A binder for this site on an XRE family transcriptional regulator from an unclassified Pantoea faces a mixed surface, where aromatic and aliphatic side chains lie among histidines and charged groups. Covering it means burying nonpolar area while leaving polar atoms with partners or access to water. All complexes described here are modeled, and every binding outcome is a prediction drawn from them.

Target, possibly one domain of the protein: MDGHTSPARFLAYLLTEHDISETQLCDRCGLDSDIAWAFLAGHLPVTQTLAEQLGTVFHSPGFWLTRQAIWMRARSDADAQAGCDGTPPC

Starting minibinder, the initial running best: PLEELIRAIVNGEDATEAVGRFVRENPSREEARREAERLYEEARRRLAGRPELELEILDMYGMFLNHISAKFELAQ

Structure prediction before any mutation:
């Protein structure tokens, strides 16, 4: 069992587990397909706007912000433990 | 399932698989949602002395609700 899953990976897991297409996601949540793709690829953080859009169908804007906070905290702890930092900022 | 979820929260482990398994065991939206609320409140009660874990408890509850939404609203 790995550590905490990023918001993007969790969303991808939900889509795969329940056979939901990216088109269905965007249509139901009111997301721009470019934004959805970038988020799922890990290129965008959860913003308030994105959290609210996801929360229209998924639960809830608070969940997505919370998962990001937990995931970023875990990354920050890992960086603090490292002797050599090769991780770029996102 | 409560003890497994509590252990995952306390140890900082990802409970995604355990939550998904639990939702699969509940056949209706209403039953799954009611059970998720029960488990959330029980986890809050059990971990009330650990306020630093509040975010993890909320995350667990959200995972339940998101699996429910995906299963019952988007997929079919």
């Amino acid at each position: 069992m790995d550590g905490h899953t990023s918001p993007a990976r969790f969303l991808a897991y939900l889509l795969t587990e329940h056979d939901i297409s990216e088109t269905q996601l965007c249509d139901r949540c009111g997301l721009d397909s470019d934004i959805a793709w970038a988020f799922l690829a890990g290129h965008l953080p959860v913003t308030q706007t994105l959290a609210e859009q996801l929360g229209t169908v998924f639960h809830s804007p608070g969940f997505w912000l919370t998962r990001q906070a937990i995931w970023m905290r875990a990354r920050s702890d890992a960086d603090a433990q490292a002797g050599c930092d090769g991780t770029p900022p996102c | 399932p409560l003890e497994e979820l509590i252990r995952a929260i306390v140890n900082g482990e990802d409970a995604t698989e355990a939550v998904g398994r639990f939702v699969r065991e509940n056949p209706s939206r209403e039953e799954a949602r009611r059970e998720a609320e029960r488990l959330y409140e029980e986890a809050r009660r059990r971990l009330a002395g650990r306020p630093e874990l509040e975010l993890e408890i909320l995350d667990m509850y959200g995972m339940f609700l998101n699996h429910i939404s995906a299963k019952f609203e988007l997929a079919q």

Step 1 swaps E to D at position 56, D to I at position 59 and N to M at position 66, all in binder helix 4. The first two form salt bridges with target R73 and R67, respectively, while the asparagine sits among target F10, L14, F58, H59 and F63. The variant is much less likely to bind, by the model, and is dropped. No reliable pose emerges, so the fault cannot be located.

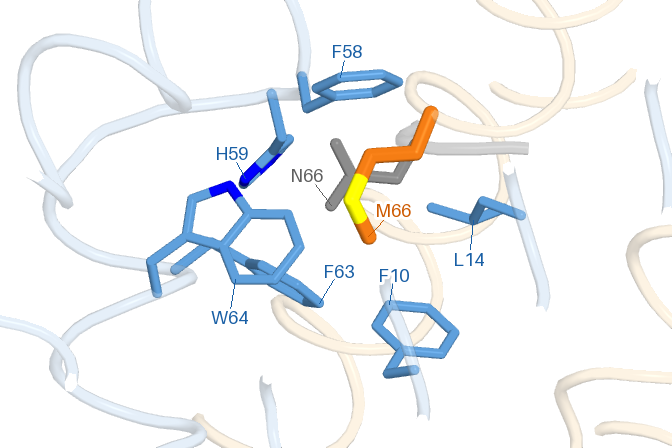
N to M at binder position 66 near target F10, L14, F58, H59 and F63, with the old side chain gray, the new one orange and target residues blue. Here and below, any dashes link polar atoms that lie close in one sampled model; a bond that most other predictions lack is treated as absent in the text.

Step 2 swaps E to G at position 56, E to K at position 73 and L to T at position 74. Binder E56 pairs with target R73, the backbone of binder E73 hydrogen-bonds to target R28, and binder L74 lies against target I20, R28, V57 and F58. The set is predicted to destabilize the complex severely, and its placement is uncertain. Lost nonpolar bulk, a lysine near arginine and a helix-loosening glycine could each contribute.

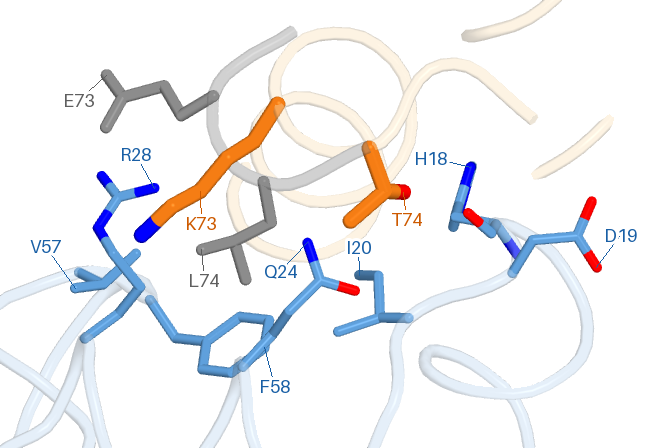
L to T at binder position 74 and E to K at 73, overlaid on the earlier pose near target I20, R28, V57 and F58.

Step 3 swaps D to F at position 14, R to K at position 24 and E to Q at position 56, whose original residues make polar contacts with target T5, E17 and R73, respectively. The combination is predicted to be harmless but is not kept. The phenylalanine rests on target T5 and F10, the lysine preserves its salt bridge, and the glutamine only grazes target I70. The bridge to target R73 thus appears dispensable.

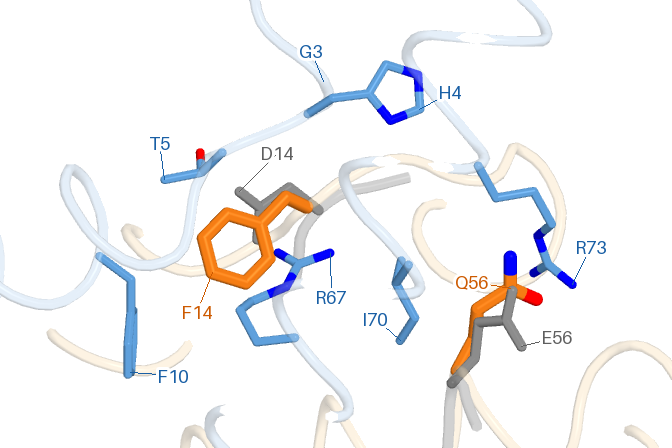
D to F at binder position 14 and E to Q at 56, with target T5, F10, I70 and R73.

Step 4 swaps only E to D at position 73, where the binder backbone bonds to target R28. Predicted binding is essentially unchanged, and the running best stands. The bond survives, as might be expected when it does not involve the shortened side chain.

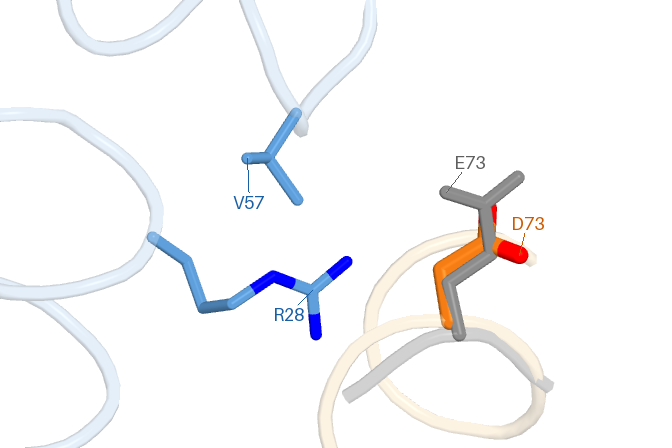
E to D at binder position 73, beside target R28 and V57.

Step 5 swaps T to L at position 16, D to Q at position 59 and N to S at position 66. The threonine, in binder helix 2, touches target F10 and Y13; the aspartate pairs with target R67; and the asparagine bonds to the backbone of target H59 amid aromatic rings. This design is predicted to bind more tightly and becomes the running best. Leucine additionally reaches target T5, glutamine bonds to the backbone of target F63, and serine stays against target F10, L14 and F58 while releasing H59 and F63. Better nonpolar coverage and less crowding may help, though the swaps cannot be credited separately.

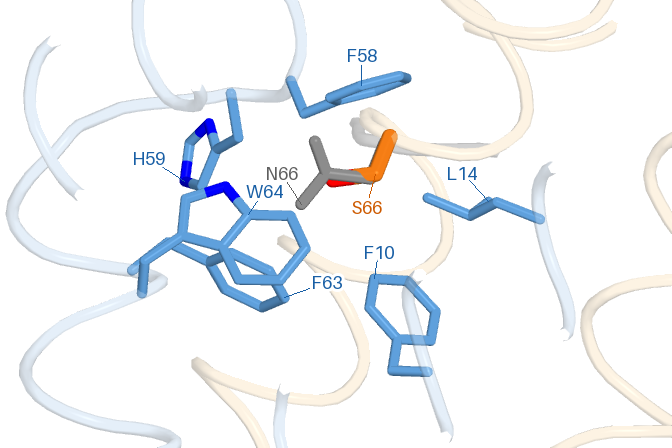
N to S at binder position 66, among target F10, L14, F58, H59 and F63.

Step 6 swaps L to M at position 16, which covers target T5, F10 and Y13, and A to G at position 70, which touches target H18. By the model, binding becomes far less likely, with no dependable pose. Both replacements add flexibility, and glycine removes a contacting methyl group, so either may be responsible.

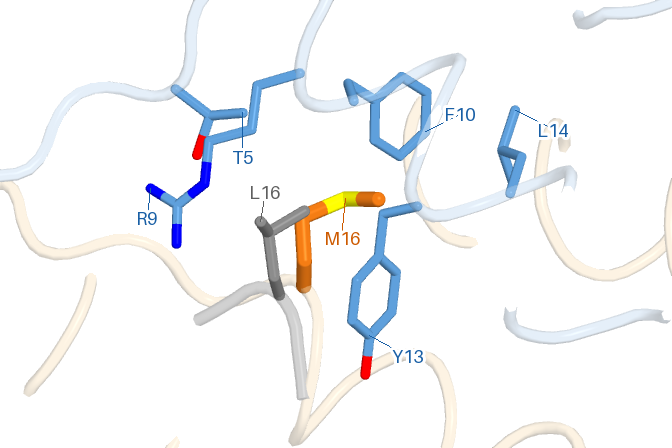
L to M at binder position 16, overlaid on the earlier pose near target T5, F10 and Y13.

Step 7 swaps E to V at position 56, by now only brushing target H4 and I70, and M to L at position 63, which lies against target F10, F63 and R67. The pair is predicted to weaken binding and is set aside. Valine makes no lasting contact, leucine retains only target F10, and binder H67 loses that same ring. Methionine's longer, unbranched chain probably spans this patch better, although valine may also strain the helix.

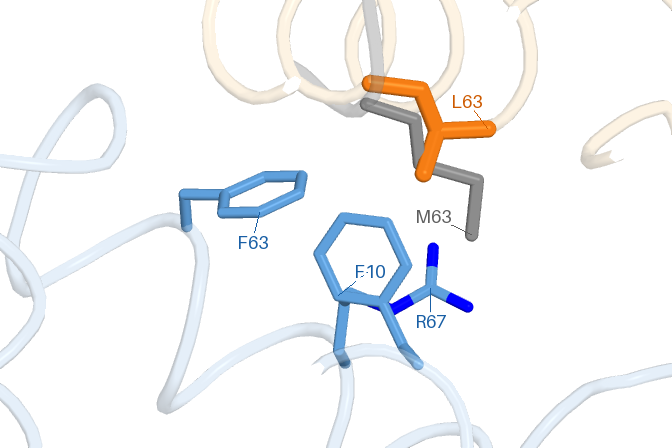
M to L at binder position 63, with target F10, F63 and R67.

Step 8 swaps F to A at position 22, E to K at position 56 and S to T at position 69. The first two have little or no target contact, while the serine touches target V57 and bonds to its backbone. Together they are predicted to stabilize the complex, and all are carried forward. Threonine keeps the bond and also meets target F58, plausibly through its extra methyl group. Binder E73 gains a salt bridge to target R28, though binder L74 loses target V57.

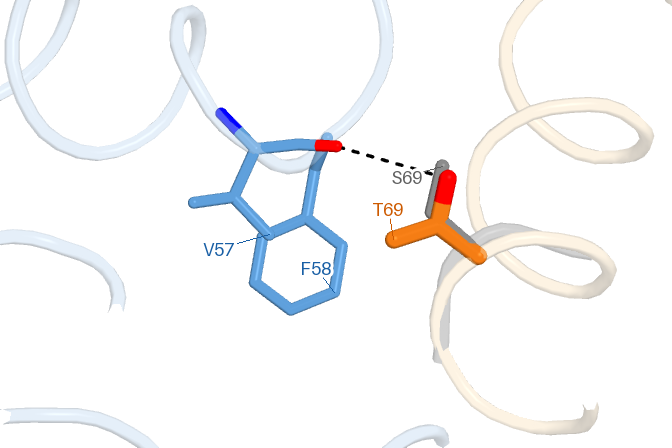
S to T at binder position 69, beside target V57 and F58.

Step 9 swaps G to N at position 12, L to N at position 16 and G to S at position 62. The glycines skim target G3 and H4, and target H59 and F63, respectively; the leucine lies on target F10 and Y13. The variant is predicted to bind much more weakly. Serine gains a hydrogen bond to target H59, but binder D14 and Q59 lose their bonds to target R67. Asparagine at 16 still meets both rings, which probably suit a polar amide less than leucine.

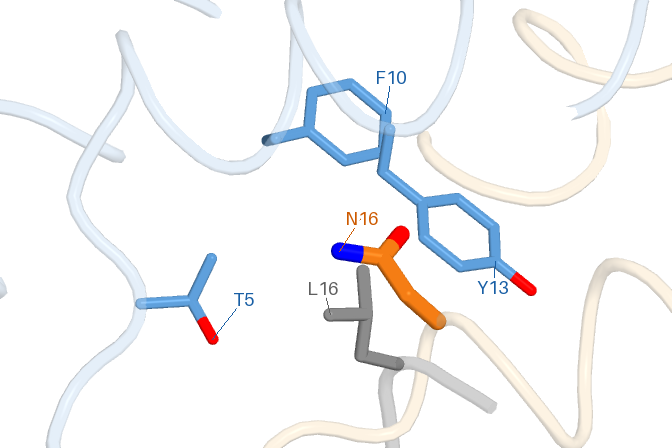
L to N at binder position 16, with target T5, F10 and Y13.

Step 10 swaps D to N at position 14 and H to L at position 67. The aspartate, in a binder loop, bonds to target T5 and R67; the histidine touches target F10, Y13 and L14 and hydrogen-bonds to target H18. The predicted effect is very harmful, and no credible pose remains. Because step 3 tolerates losing the aspartate, suspicion leans toward the leucine, which cannot replace the histidine's hydrogen bond.

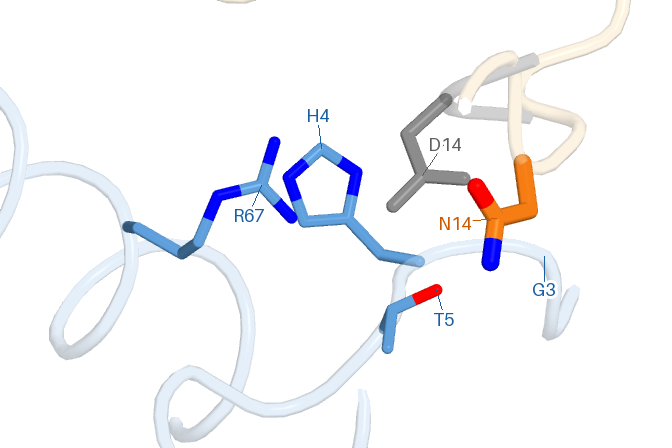
D to N at binder position 14, overlaid on the earlier pose near target G3, H4, T5 and R67.

Step 11 swaps E to A at position 17, K to Y at position 71 and L to K at position 74. These binder residues respectively graze target Y13, touch target H18, and nestle against target I20, R28 and F58. The model makes this variant far less likely to bind and cannot place it firmly. A positive charge in a largely nonpolar patch beside arginine is one plausible cause.

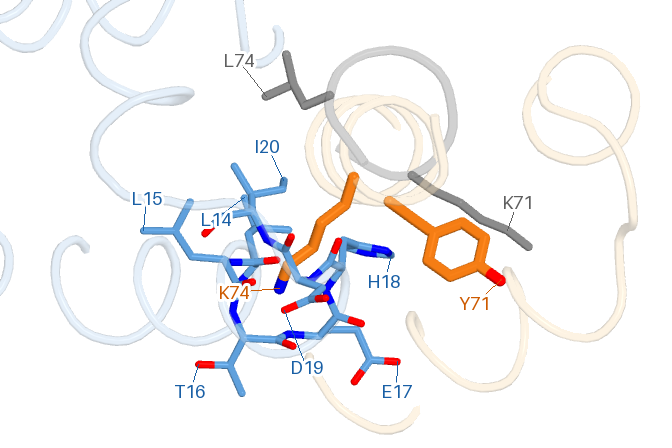
L to K at binder position 74 and K to Y at 71, overlaid on the earlier pose near target H18 and I20.

Step 12 swaps A to L at position 43, in binder helix 3, and M to V at position 60, in helix 4; neither has a steady target contact. Tighter binding is predicted, and the design becomes the running best. The new residues also stay off the target. Binder L16 regains target T5 and binder E17 bonds to target Y13, while binder D14 loses several contacts. These shifts do not clearly explain the gain, which may arise within the binder's fold.

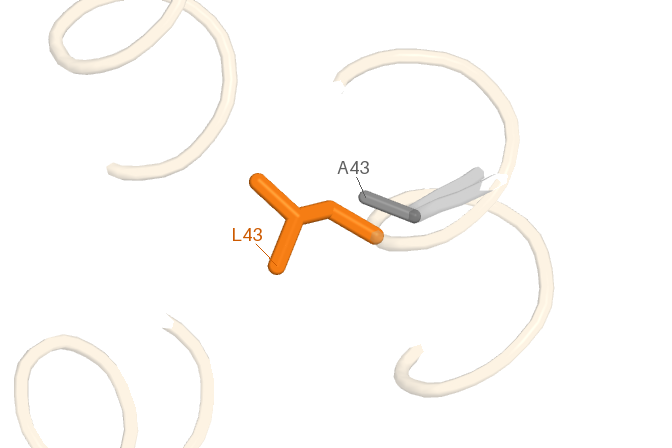
A to L at binder position 43, with no target residue near enough to draw.

Step 13 swaps A to F at position 70, against target H18, and L to E at position 74, against target I20, R28 and F58. A large destabilization of the complex is predicted, without a trustworthy pose. Phenylalanine may not fit in alanine's space, and glutamate, despite the nearby arginine, would sacrifice nonpolar packing.

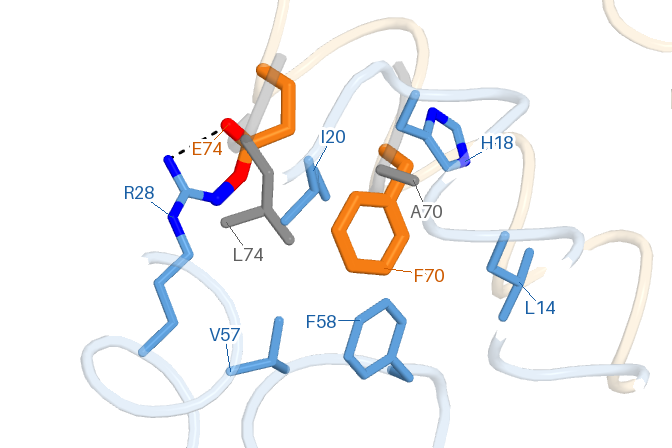
A to F at binder position 70 and L to E at 74, with target H18, I20, R28 and F58.

Step 14 swaps Q to M at position 76, the binder's C-terminus, which lightly touches target Q24. This is predicted to be harmful and is not kept. Methionine finds no stable partner. An exposed end may prefer a polar residue, but so faint a contact explains little.

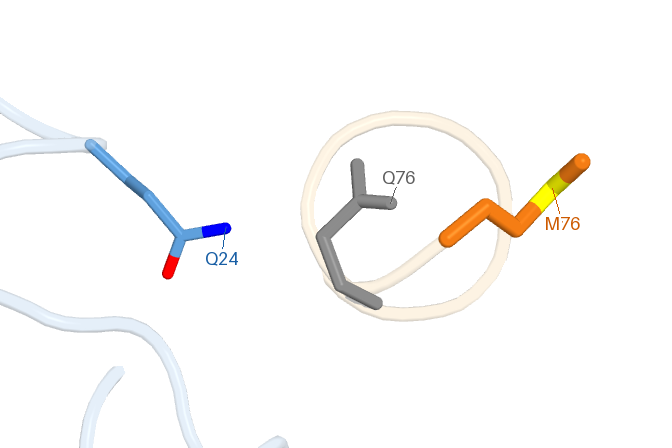
Q to M at binder position 76, near target Q24.

Step 15 swaps G to S at position 20, Q to L at position 59 and H to D at position 67. The glycine skims target Y13 and E17, the glutamine bonds to target R67 and the backbone of target F63, and the histidine bonds to target H18. Predicted binding is far weaker, and the pose is unresolved. Leucine cannot make the glutamine's hydrogen bonds, and aspartate would bring charge against nonpolar side chains; either could be costly.

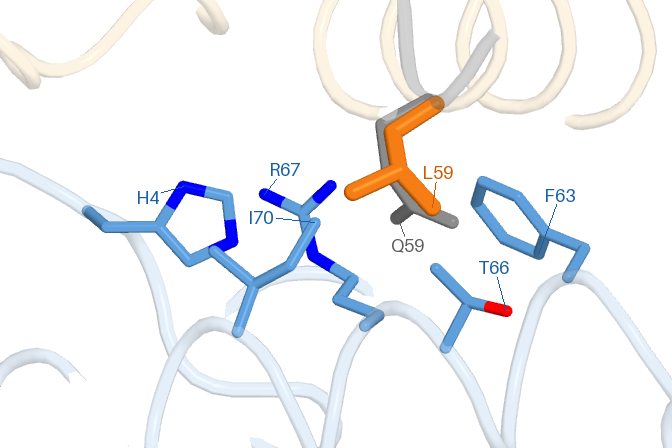
Q to L at binder position 59, overlaid on the earlier pose near target F63, T66, R67 and I70.

Step 16 swaps only G to A at position 20, where binder helix 2 passes close to target Y13 and E17. The swap is predicted to be helpful and enters the running best. Alanine now rests on target Y13, and binder D14 recovers bonds to target R67 and the T5 backbone, although binder E17 and M63 lose some packing. The methyl group likely fills a small gap while steadying the helix.

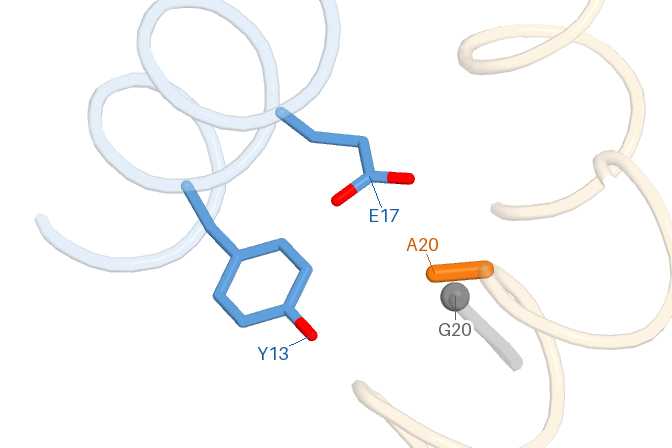
G to A at binder position 20, with target Y13 and E17.

Step 17 swaps A to V at position 18, E to R at position 41 and L to E at position 58, none in steady contact with the target. The variant is about as likely to bind, by the model, and is not adopted. The replacements also remain clear of the target, which probably accounts for the tolerance.

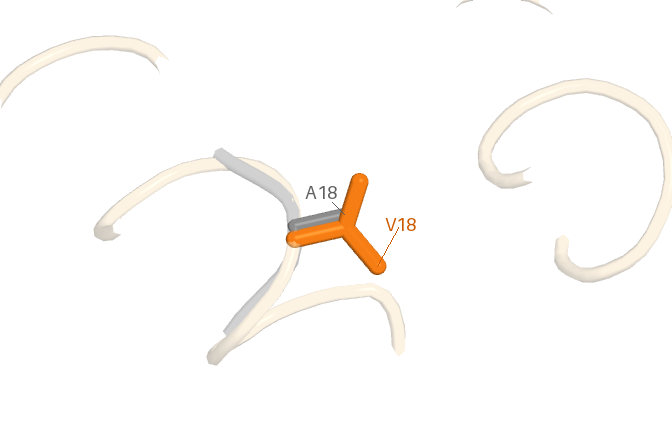
A to V at binder position 18, with no target residue within drawing range.

The best design overall combines the swaps of steps 5, 8, 12 and 16. It has a confidently modeled interface and is predicted to bind far more tightly than the start.

Its sequence: PLEELIRAIVNGEDALEAVARAVRENPSREEARREAERLYEELRRRLAGRPELELKILQVYGMFLSHITAKFELAQ

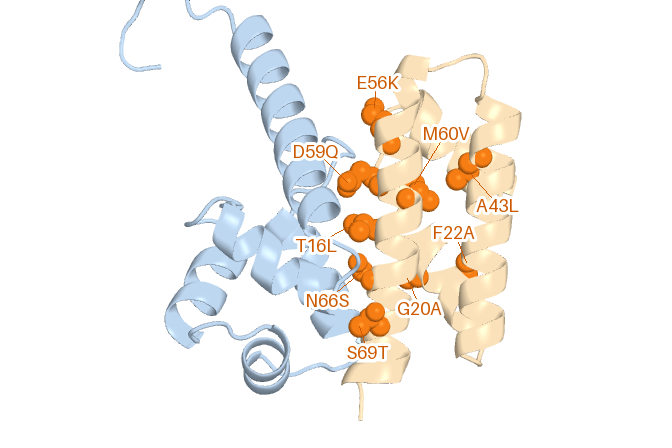
The whole final complex, with the target pale blue, the binder pale orange and side chains differing from the start as orange spheres.

The predictions favor a binder whose helices 2 and 4 cover the target's aromatic patch with closely sized side chains. On the binder, that means leucine at 16 and alanine at 20 against target Y13, methionine at 63 across target F10 and F63, small residues at 66 and 70, and leucine at 74 against target I20, V57 and F58. Polar groups are favored where they have partners: binder Q59 with target R67 and the F63 backbone, binder H67 with target H18, and binder T69 with the target V57 backbone. Binder D14, R24 and E73 add peripheral salt bridges, but each tolerates at least one replacement.

The predictions argue against polar or charged residues at binder position 74, asparagine at 16, aliphatic residues at 59, replacing the histidine at 67, and glycine or a bulky ring at 70. These warnings all come from combined swaps and remain inferences; alanine at 20 is the only predicted gain traced to a single residue.